# Shaping a minibinder against 1,4-dihydroxy-2-naphthoyl-CoA hydrolase

The binder covers a patch of bacterial 1,4-dihydroxy-2-naphthoyl-CoA hydrolase built mostly from loops, with contributions from helix and strand. Aromatic rings and small nonpolar side chains lie there among charged groups. The binder, 69 residues long, meets this surface with two helices.

Target sequence: MSFAYSRTIHFADTDAAGVVYFARYLSICHEAYEEALAAAGIDIKNFFSATGVMIPVSRSETKYLRPLVVGDKILVNARPEFITENTYAVRYEIVKLGKVEKLIAEARTEHVCIDAKTRERQPLPHHLAAWVNQTTTQV

Starting binder: NGGREDYEGKSYDEVYALHMQAAQEYLAFHARLDAEEADMSPEDIEINQAQVEQLMIFYDLMAEKARQQ

This is the structural model for those sequences.
Amino acid sequence: MSFAYSRTIHFADTDAAGVVYFARYLSICHEAYEEALAAAGIDIKNFFSATGVMIPVSRSETKYLRPLVVGDKILVNARPEFITENTYAVRYEIVKLGKVEKLIAEARTEHVCIDAKTRERQPLPHHLAAWVNQTTTQV
Amino acid sequence: NGGREDYEGKSYDEVYALHMQAAQEYLAFHARLDAEEADMSPEDIEINQAQVEQLMIFYDLMAEKARQQ
């Protein structure tokens, strides 16, 4: 199940030529990811200290299909993807809204759950595992 | 031609001018496709990818040269 995050492109997202920085695309995706976690009841501020884990991004990739400029209204669709009990991915689609929706970019990030002290891989905490497996665990 | 090493000897101002030109061409390319209501062909996708790579090279070089100031 995907999570939809709405956003309008601002001047601060663009360079002097009026084009959105490509690095901003992953930052915008990360905003969508954080909002998805919040919507699932995962309080990022306290979650990591309460569970004793870190969840670094281990890999990222982005495909840039169309430019974005100030004032563009976009939708970022974020969908979790199970990999193993201690790893998951998030897939993103950035879509520009209008009369015809246009695919702007695709992205994927991989996340690894580790113990904050030992740095050893460990299973996802319960609430995060539930979010990652929401389409497979509800049966 | 087009690789990062081709531009490493250029000044910040020179790379900035190249970046501005490349950004204009990138926006114009997509504005043309939008005006023609055309889907991107495989050739258009390759052009887009080459333009994105060029812009990323210039962004990267400008940031590096700015840190050297």

Every structure and every effect on binding described here is computed rather than measured. Each design is made from, and compared with, the best one so far, called the working design.

## Design 1

What happens with leucine in place of His19, glutamate in place of Met20 and alanine in place of Asp34, all in the binder's first helix?

Result: The edits are predicted to be deleterious. In the starting binder, His19 hydrogen-bonds to target Asp15, Met20 rests on target Ala16 and Ala17, and Asp34 forms a salt bridge with target Lys102. The variant cannot be placed reliably, but losing those polar links and bringing an acid near Asp15 could both contribute.

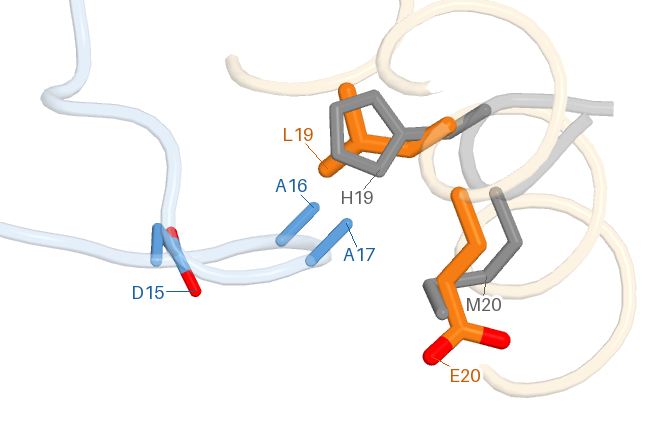
Glutamate in place of Met20 and leucine in place of His19, with old side chains gray, new ones orange, and target Asp15, Ala16 and Ala17 blue. Throughout, dashed lines are the polar contacts of just the one model drawn; the text counts only contacts that most of the models share.

## Design 2

What does phenylalanine in place of Tyr59 do in the binder's second helix?

Result: This edit is predicted to be neutral and is not kept. Tyr59 hydrogen-bonds to target Asp15 and lies against Asp15, Tyr21 and Phe22. Phenylalanine, lacking the hydroxyl, retains only the Tyr21 contact. A new hydrogen bond from binder Asp60 to target Tyr21 may compensate.

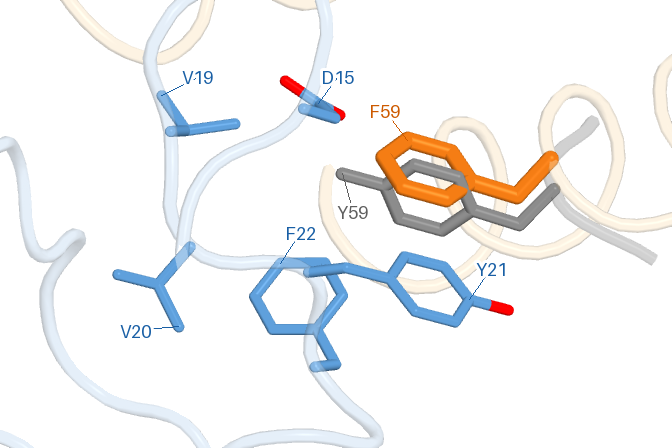
Phenylalanine in place of Tyr59, beside target Asp15, Tyr21 and Phe22.

## Design 3

How does the binder fare with leucine in place of Tyr26, proline in place of Val52 and phenylalanine in place of Tyr59?

Result: By the model, it is less likely to bind. Tyr26 in the first helix normally meets target Phe22 and Pro67, while Val52 in the second meets Phe22 and Tyr64. No dependable pose emerges. Since the edit at 59 is neutral alone, suspicion falls on the lost ring at 26 and the helix-disrupting proline.

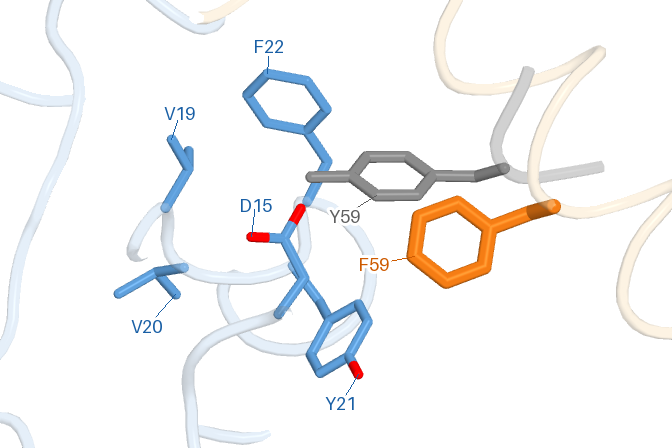
Phenylalanine in place of Tyr59, laid onto the earlier pose near target Asp15, Tyr21 and Phe22.

## Design 4

What follows from lysine in place of Tyr16, methionine in place of His30 and leucine in place of Asn48?

Result: The prediction is deleterious, with the new contacts uncertain. Beforehand, the first helix sets Tyr16 against target Ala16, and His30 against target Arg66 and Pro67. Asn48, in the second helix, hydrogen-bonds to the backbone of target Tyr64. A leucine side chain cannot make that bond, which may be part of the cost.

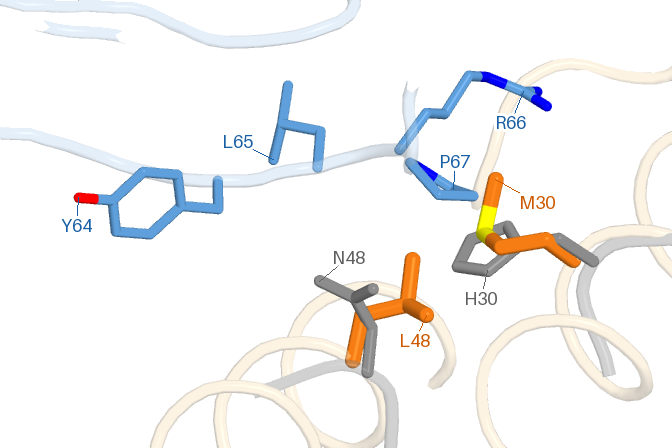
Methionine in place of His30 and leucine in place of Asn48, along target Tyr64 to Pro67.

## Design 5

What if the first helix carries phenylalanine in place of Leu27, phenylalanine in place of His30 and tryptophan in place of Asp34?

Result: Binding becomes less likely in the model, which finds no trustworthy arrangement. Leu27 originally nestles against target Val19 and Pro67, with binder His30 also on Pro67. Larger rings may crowd this area, and tryptophan cannot keep the salt bridge to target Lys102.

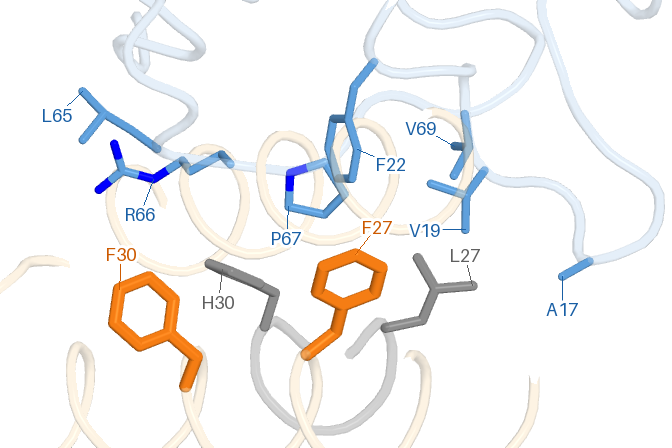
Phenylalanine in place of both Leu27 and His30, laid onto the earlier pose near target Val19, Arg66 and Pro67.

## Design 6

What is the effect of tyrosine in place of His30 alone?

Result: It is predicted to be deleterious. Histidine fits against target Arg66 and Pro67, whereas the tyrosine variant has no reliable placement. The longer side chain may be a poor match for this loop.

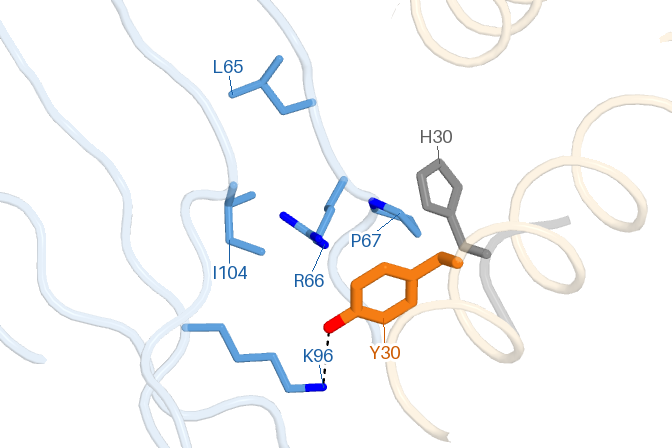
Tyrosine in place of His30, with target Leu65, Arg66 and Pro67.

## Design 7

Does alanine in place of Pro42, early in the second helix, change anything?

Result: The design is about as likely to bind, by the model. Neither residue makes lasting contact with the target, which fits that outcome. The starting binder remains the working design.

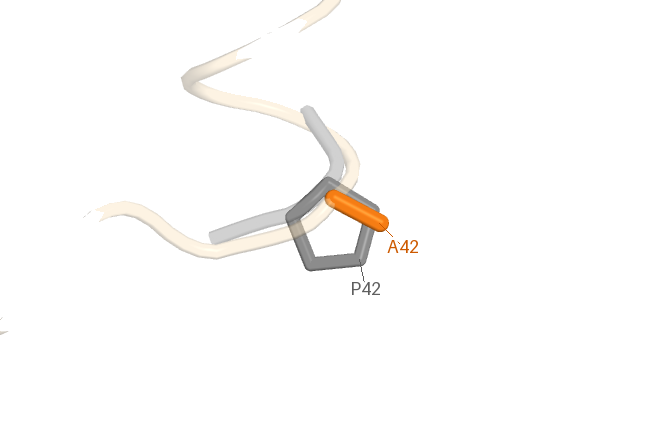
Alanine in place of Pro42, with no target residue close enough to draw.

## Design 8

How does tyrosine in place of His19, in the first helix, perform?

Result: The edit is predicted to be strongly beneficial, and this becomes the working design. Like histidine, tyrosine hydrogen-bonds to target Asp15, but it also presses against Asp15 and Ala17. Its longer reach probably lets it cover the loop while still satisfying the acid.

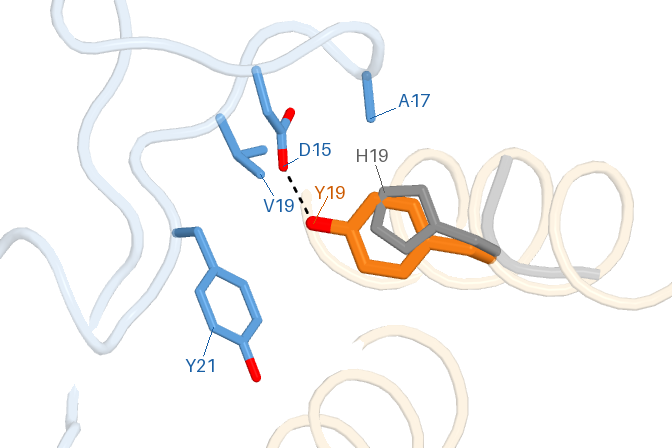
Tyrosine in place of His19, among target Asp15, Ala17, Val19 and Tyr21.

## Design 9

What comes of isoleucine in place of Tyr16, tyrosine in place of Leu27 and tyrosine in place of Leu55?

Result: The model makes this design far less likely to bind and leaves its pose unresolved. In the working design, Tyr16 covers target Ala16, Leu27 meets target Val19 and Pro67, and Leu55 in the second helix meets target Phe22. Tyrosines may be too bulky for the leucine sites, though no edit is isolated.

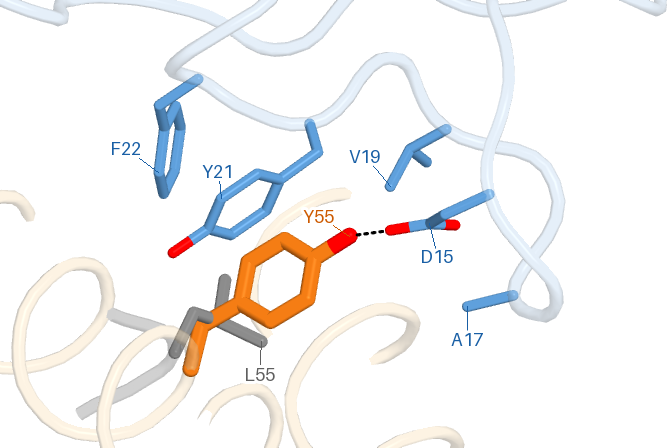
Tyrosine in place of Leu55, near target Val19, Tyr21 and Phe22.

## Design 10

What does glutamine in place of Tyr26 do?

Result: A strongly deleterious effect is predicted. Tyrosine spans target Phe22 and Pro67, while glutamine reaches only Pro67. Binder Asn48 gains a hydrogen bond to the backbone of target Leu65, but this apparently cannot offset the lost aromatic packing.

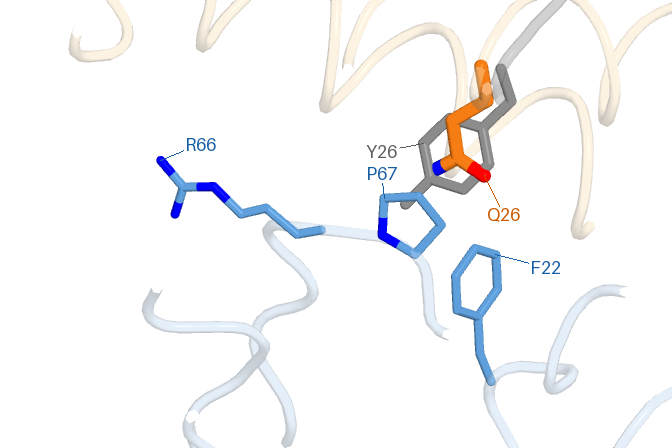
Glutamine in place of Tyr26, with target Phe22, Arg66 and Pro67.

## Design 11

How do tryptophan in place of Tyr26, alanine in place of Glu36 and histidine in place of Tyr59 work together?

Result: They are predicted to be beneficial, and all three join Tyr19 in the working design. Trp26 keeps the contacts with target Phe22 and Pro67 and extends to Arg66. Position 36 has no stable target contact either way, and His59 lies against target Tyr21, as Tyr59 does by this stage.

Elsewhere, binder Gln24 gains a hydrogen bond to the backbone of target Ala17, and binder Met40 settles against Arg66. The broader ring at 26 is a plausible contributor, but the gain belongs to the combination.

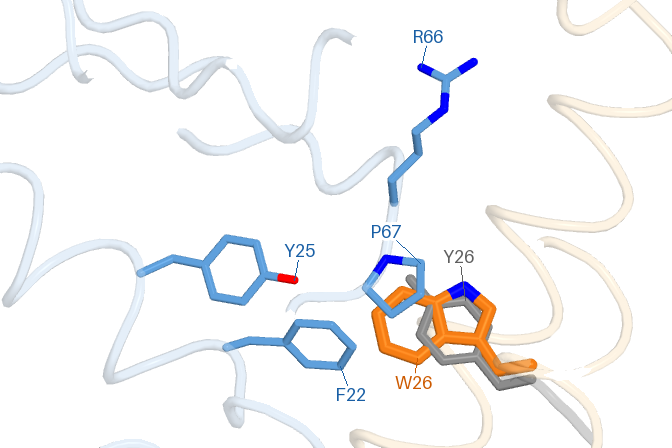
Tryptophan in place of Tyr26, with target Phe22, Tyr25, Arg66 and Pro67.

## Design 12

What if the second helix takes phenylalanine in place of Gln49, lysine in place of Leu55 and serine in place of His59?

Result: Binding is far less likely by the model, and the new contacts cannot be assigned. Gln49 only grazes target Lys63, Tyr64 and Leu65, whereas Leu55 and His59 cover target Phe22 and Tyr21 respectively. A charged lysine and a small serine probably serve those rings poorly.

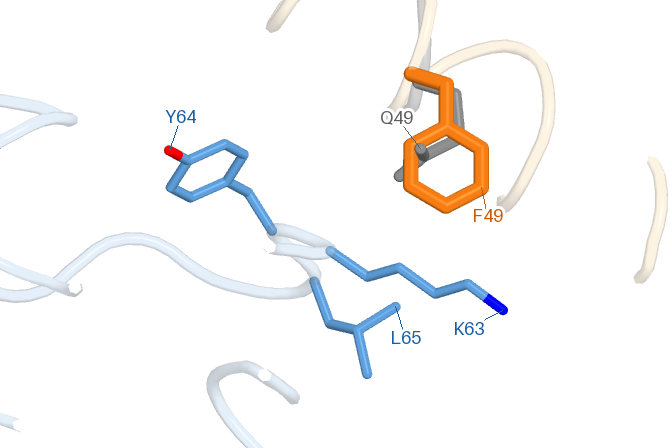
Phenylalanine in place of Gln49, beside target Lys63, Tyr64 and Leu65.

## Design 13

What happens with arginine in place of Ala23, aspartate in place of Val52 and valine in place of Leu55?

Result: The set is predicted to be highly deleterious, with no convincing complex. Ala23, in the first helix, brushes target Ala17 and may have little room to grow. Val52 and Leu55 both contact target Phe22, so adding a charge and shortening a side chain could spoil a hydrophobic cluster.

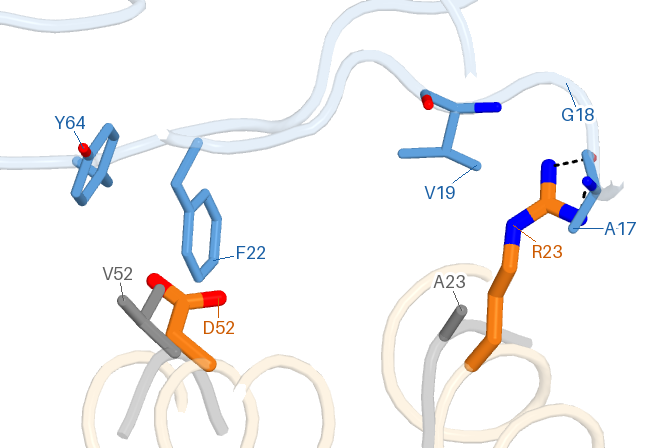
Arginine in place of Ala23 and aspartate in place of Val52, with target Ala17, Phe22 and Tyr64.

## Design 14

What is the effect of leucine in place of Ile45, in the second helix?

Result: The prediction is neutral, so Ile45 stays. Isoleucine has no persistent target contact, and leucine merely skims target Leu65. Exchanging similar side chains at the rim seems to matter little.

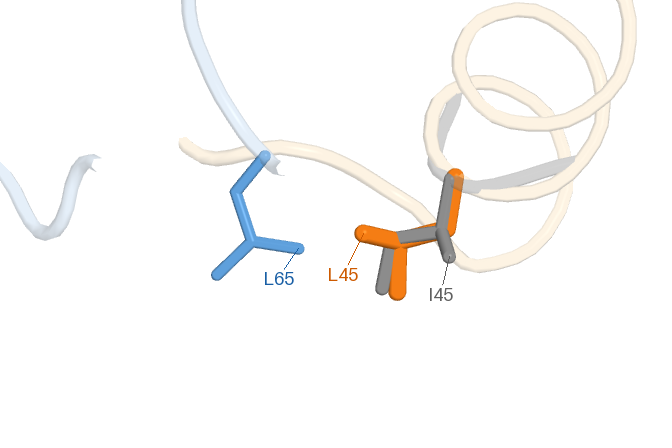
Leucine in place of Ile45, near target Leu65.

## Design 15

How does the binder respond to glycine in place of Ala23, glutamate in place of Asp34 and leucine in place of Asp60?

Result: It is much less likely to bind, by the model. Glu34 pairs with target Lys96 instead of Lys102, Leu60 loses a light touch on target Tyr21, and Gly23 still brushes target Ala17. Binder Leu27 gains target Val69, but binder Tyr19, Met40 and Asn48 lose their packing against target Tyr21, Arg66 and Leu65 respectively. These scattered changes suggest that the binder shifts, perhaps through the new salt bridge or a helix loosened by glycine.

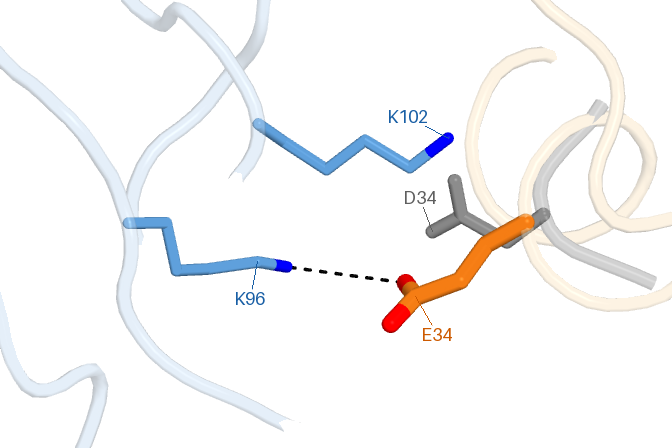
Glutamate in place of Asp34, with target Lys96 and Lys102.

## Design 16

What does arginine in place of Tyr19 do?

Result: This edit is predicted to be strongly deleterious. In the working design, Tyr19 hydrogen-bonds to target Asp15 and lies across Asp15, Ala17 and Tyr21. Arginine forms a salt bridge with Asp15 but gives up the packing, suggesting that matching the charge cannot replace the ring's fit.

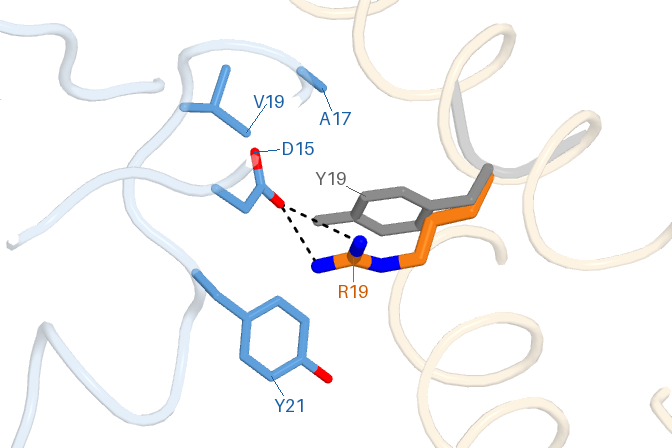
Arginine in place of Tyr19, with target Asp15, Ala17 and Tyr21.

## Design 17

What follows from asparagine in place of His30?

Result: The model finds binding far less likely. His30 now hydrogen-bonds to the backbone of target Leu65 and rests on Arg66 and Pro67, while asparagine retains only Pro67. Binder Asn48 also loses its hold on target Tyr64 and Leu65, although binder Asp34 gains packing against target Lys102. Histidine appears to help seat the binder along this whole segment.

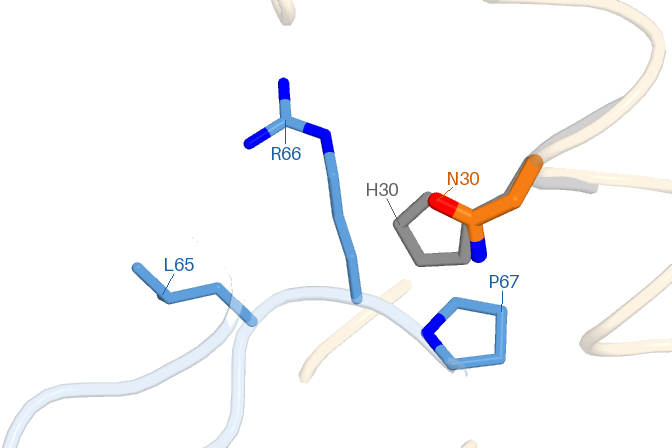
Asparagine in place of His30, with target Leu65, Arg66 and Pro67.

## What the target wants from a binder

The best overall is Design 11, which the model finds far more likely to bind than the start. It carries tyrosine in place of His19, tryptophan in place of Tyr26, alanine in place of Glu36 and histidine in place of Tyr59.

Final binder: NGGREDYEGKSYDEVYALYMQAAQEWLAFHARLDAAEADMSPEDIEINQAQVEQLMIFHDLMAEKARQQ

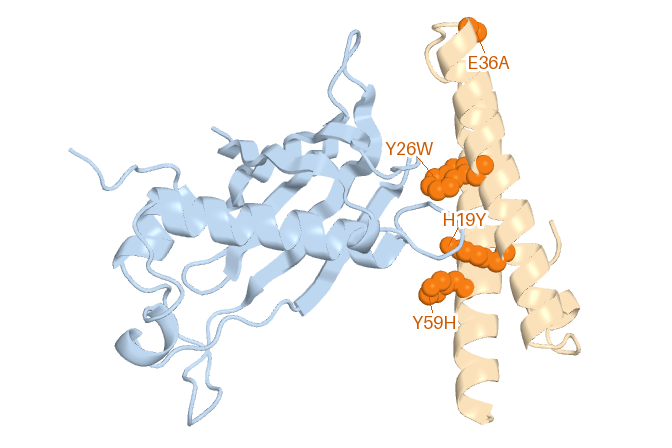
The final complex, with the target pale blue, the binder pale orange and side chains that differ from the start as orange spheres.

The predictions favor well-matched rings along the binder's first helix. Tyrosine at 19 has the clearest support, bonding to target Asp15 while covering its loop. Position 26 suits a large aromatic against target Phe22 and Pro67, although tryptophan's advantage appears only alongside other edits. At 30, the compact polar ring of histidine is preferred to both tyrosine and asparagine.

Around these, the favored design keeps nonpolar Leu27 on target Val19 and Pro67, and Val52, Leu55 and Met56 around target Phe22. Binder Asn48 bonds to the target backbone, and Asp34 pairs with target Lys102. Support for these residues comes from modelled contacts and combined edits, so it is less certain. Binder positions 42, 45 and 59 tolerate the single edits tried.

The predictions argue against trading the rings at 19, 26 or 30 for flexible polar or charged side chains, even when a salt bridge or hydrogen bond is gained. More tentatively, they discourage charges facing target Phe22, extra bulk at binder position 27, and proline or glycine in the middle of the helices.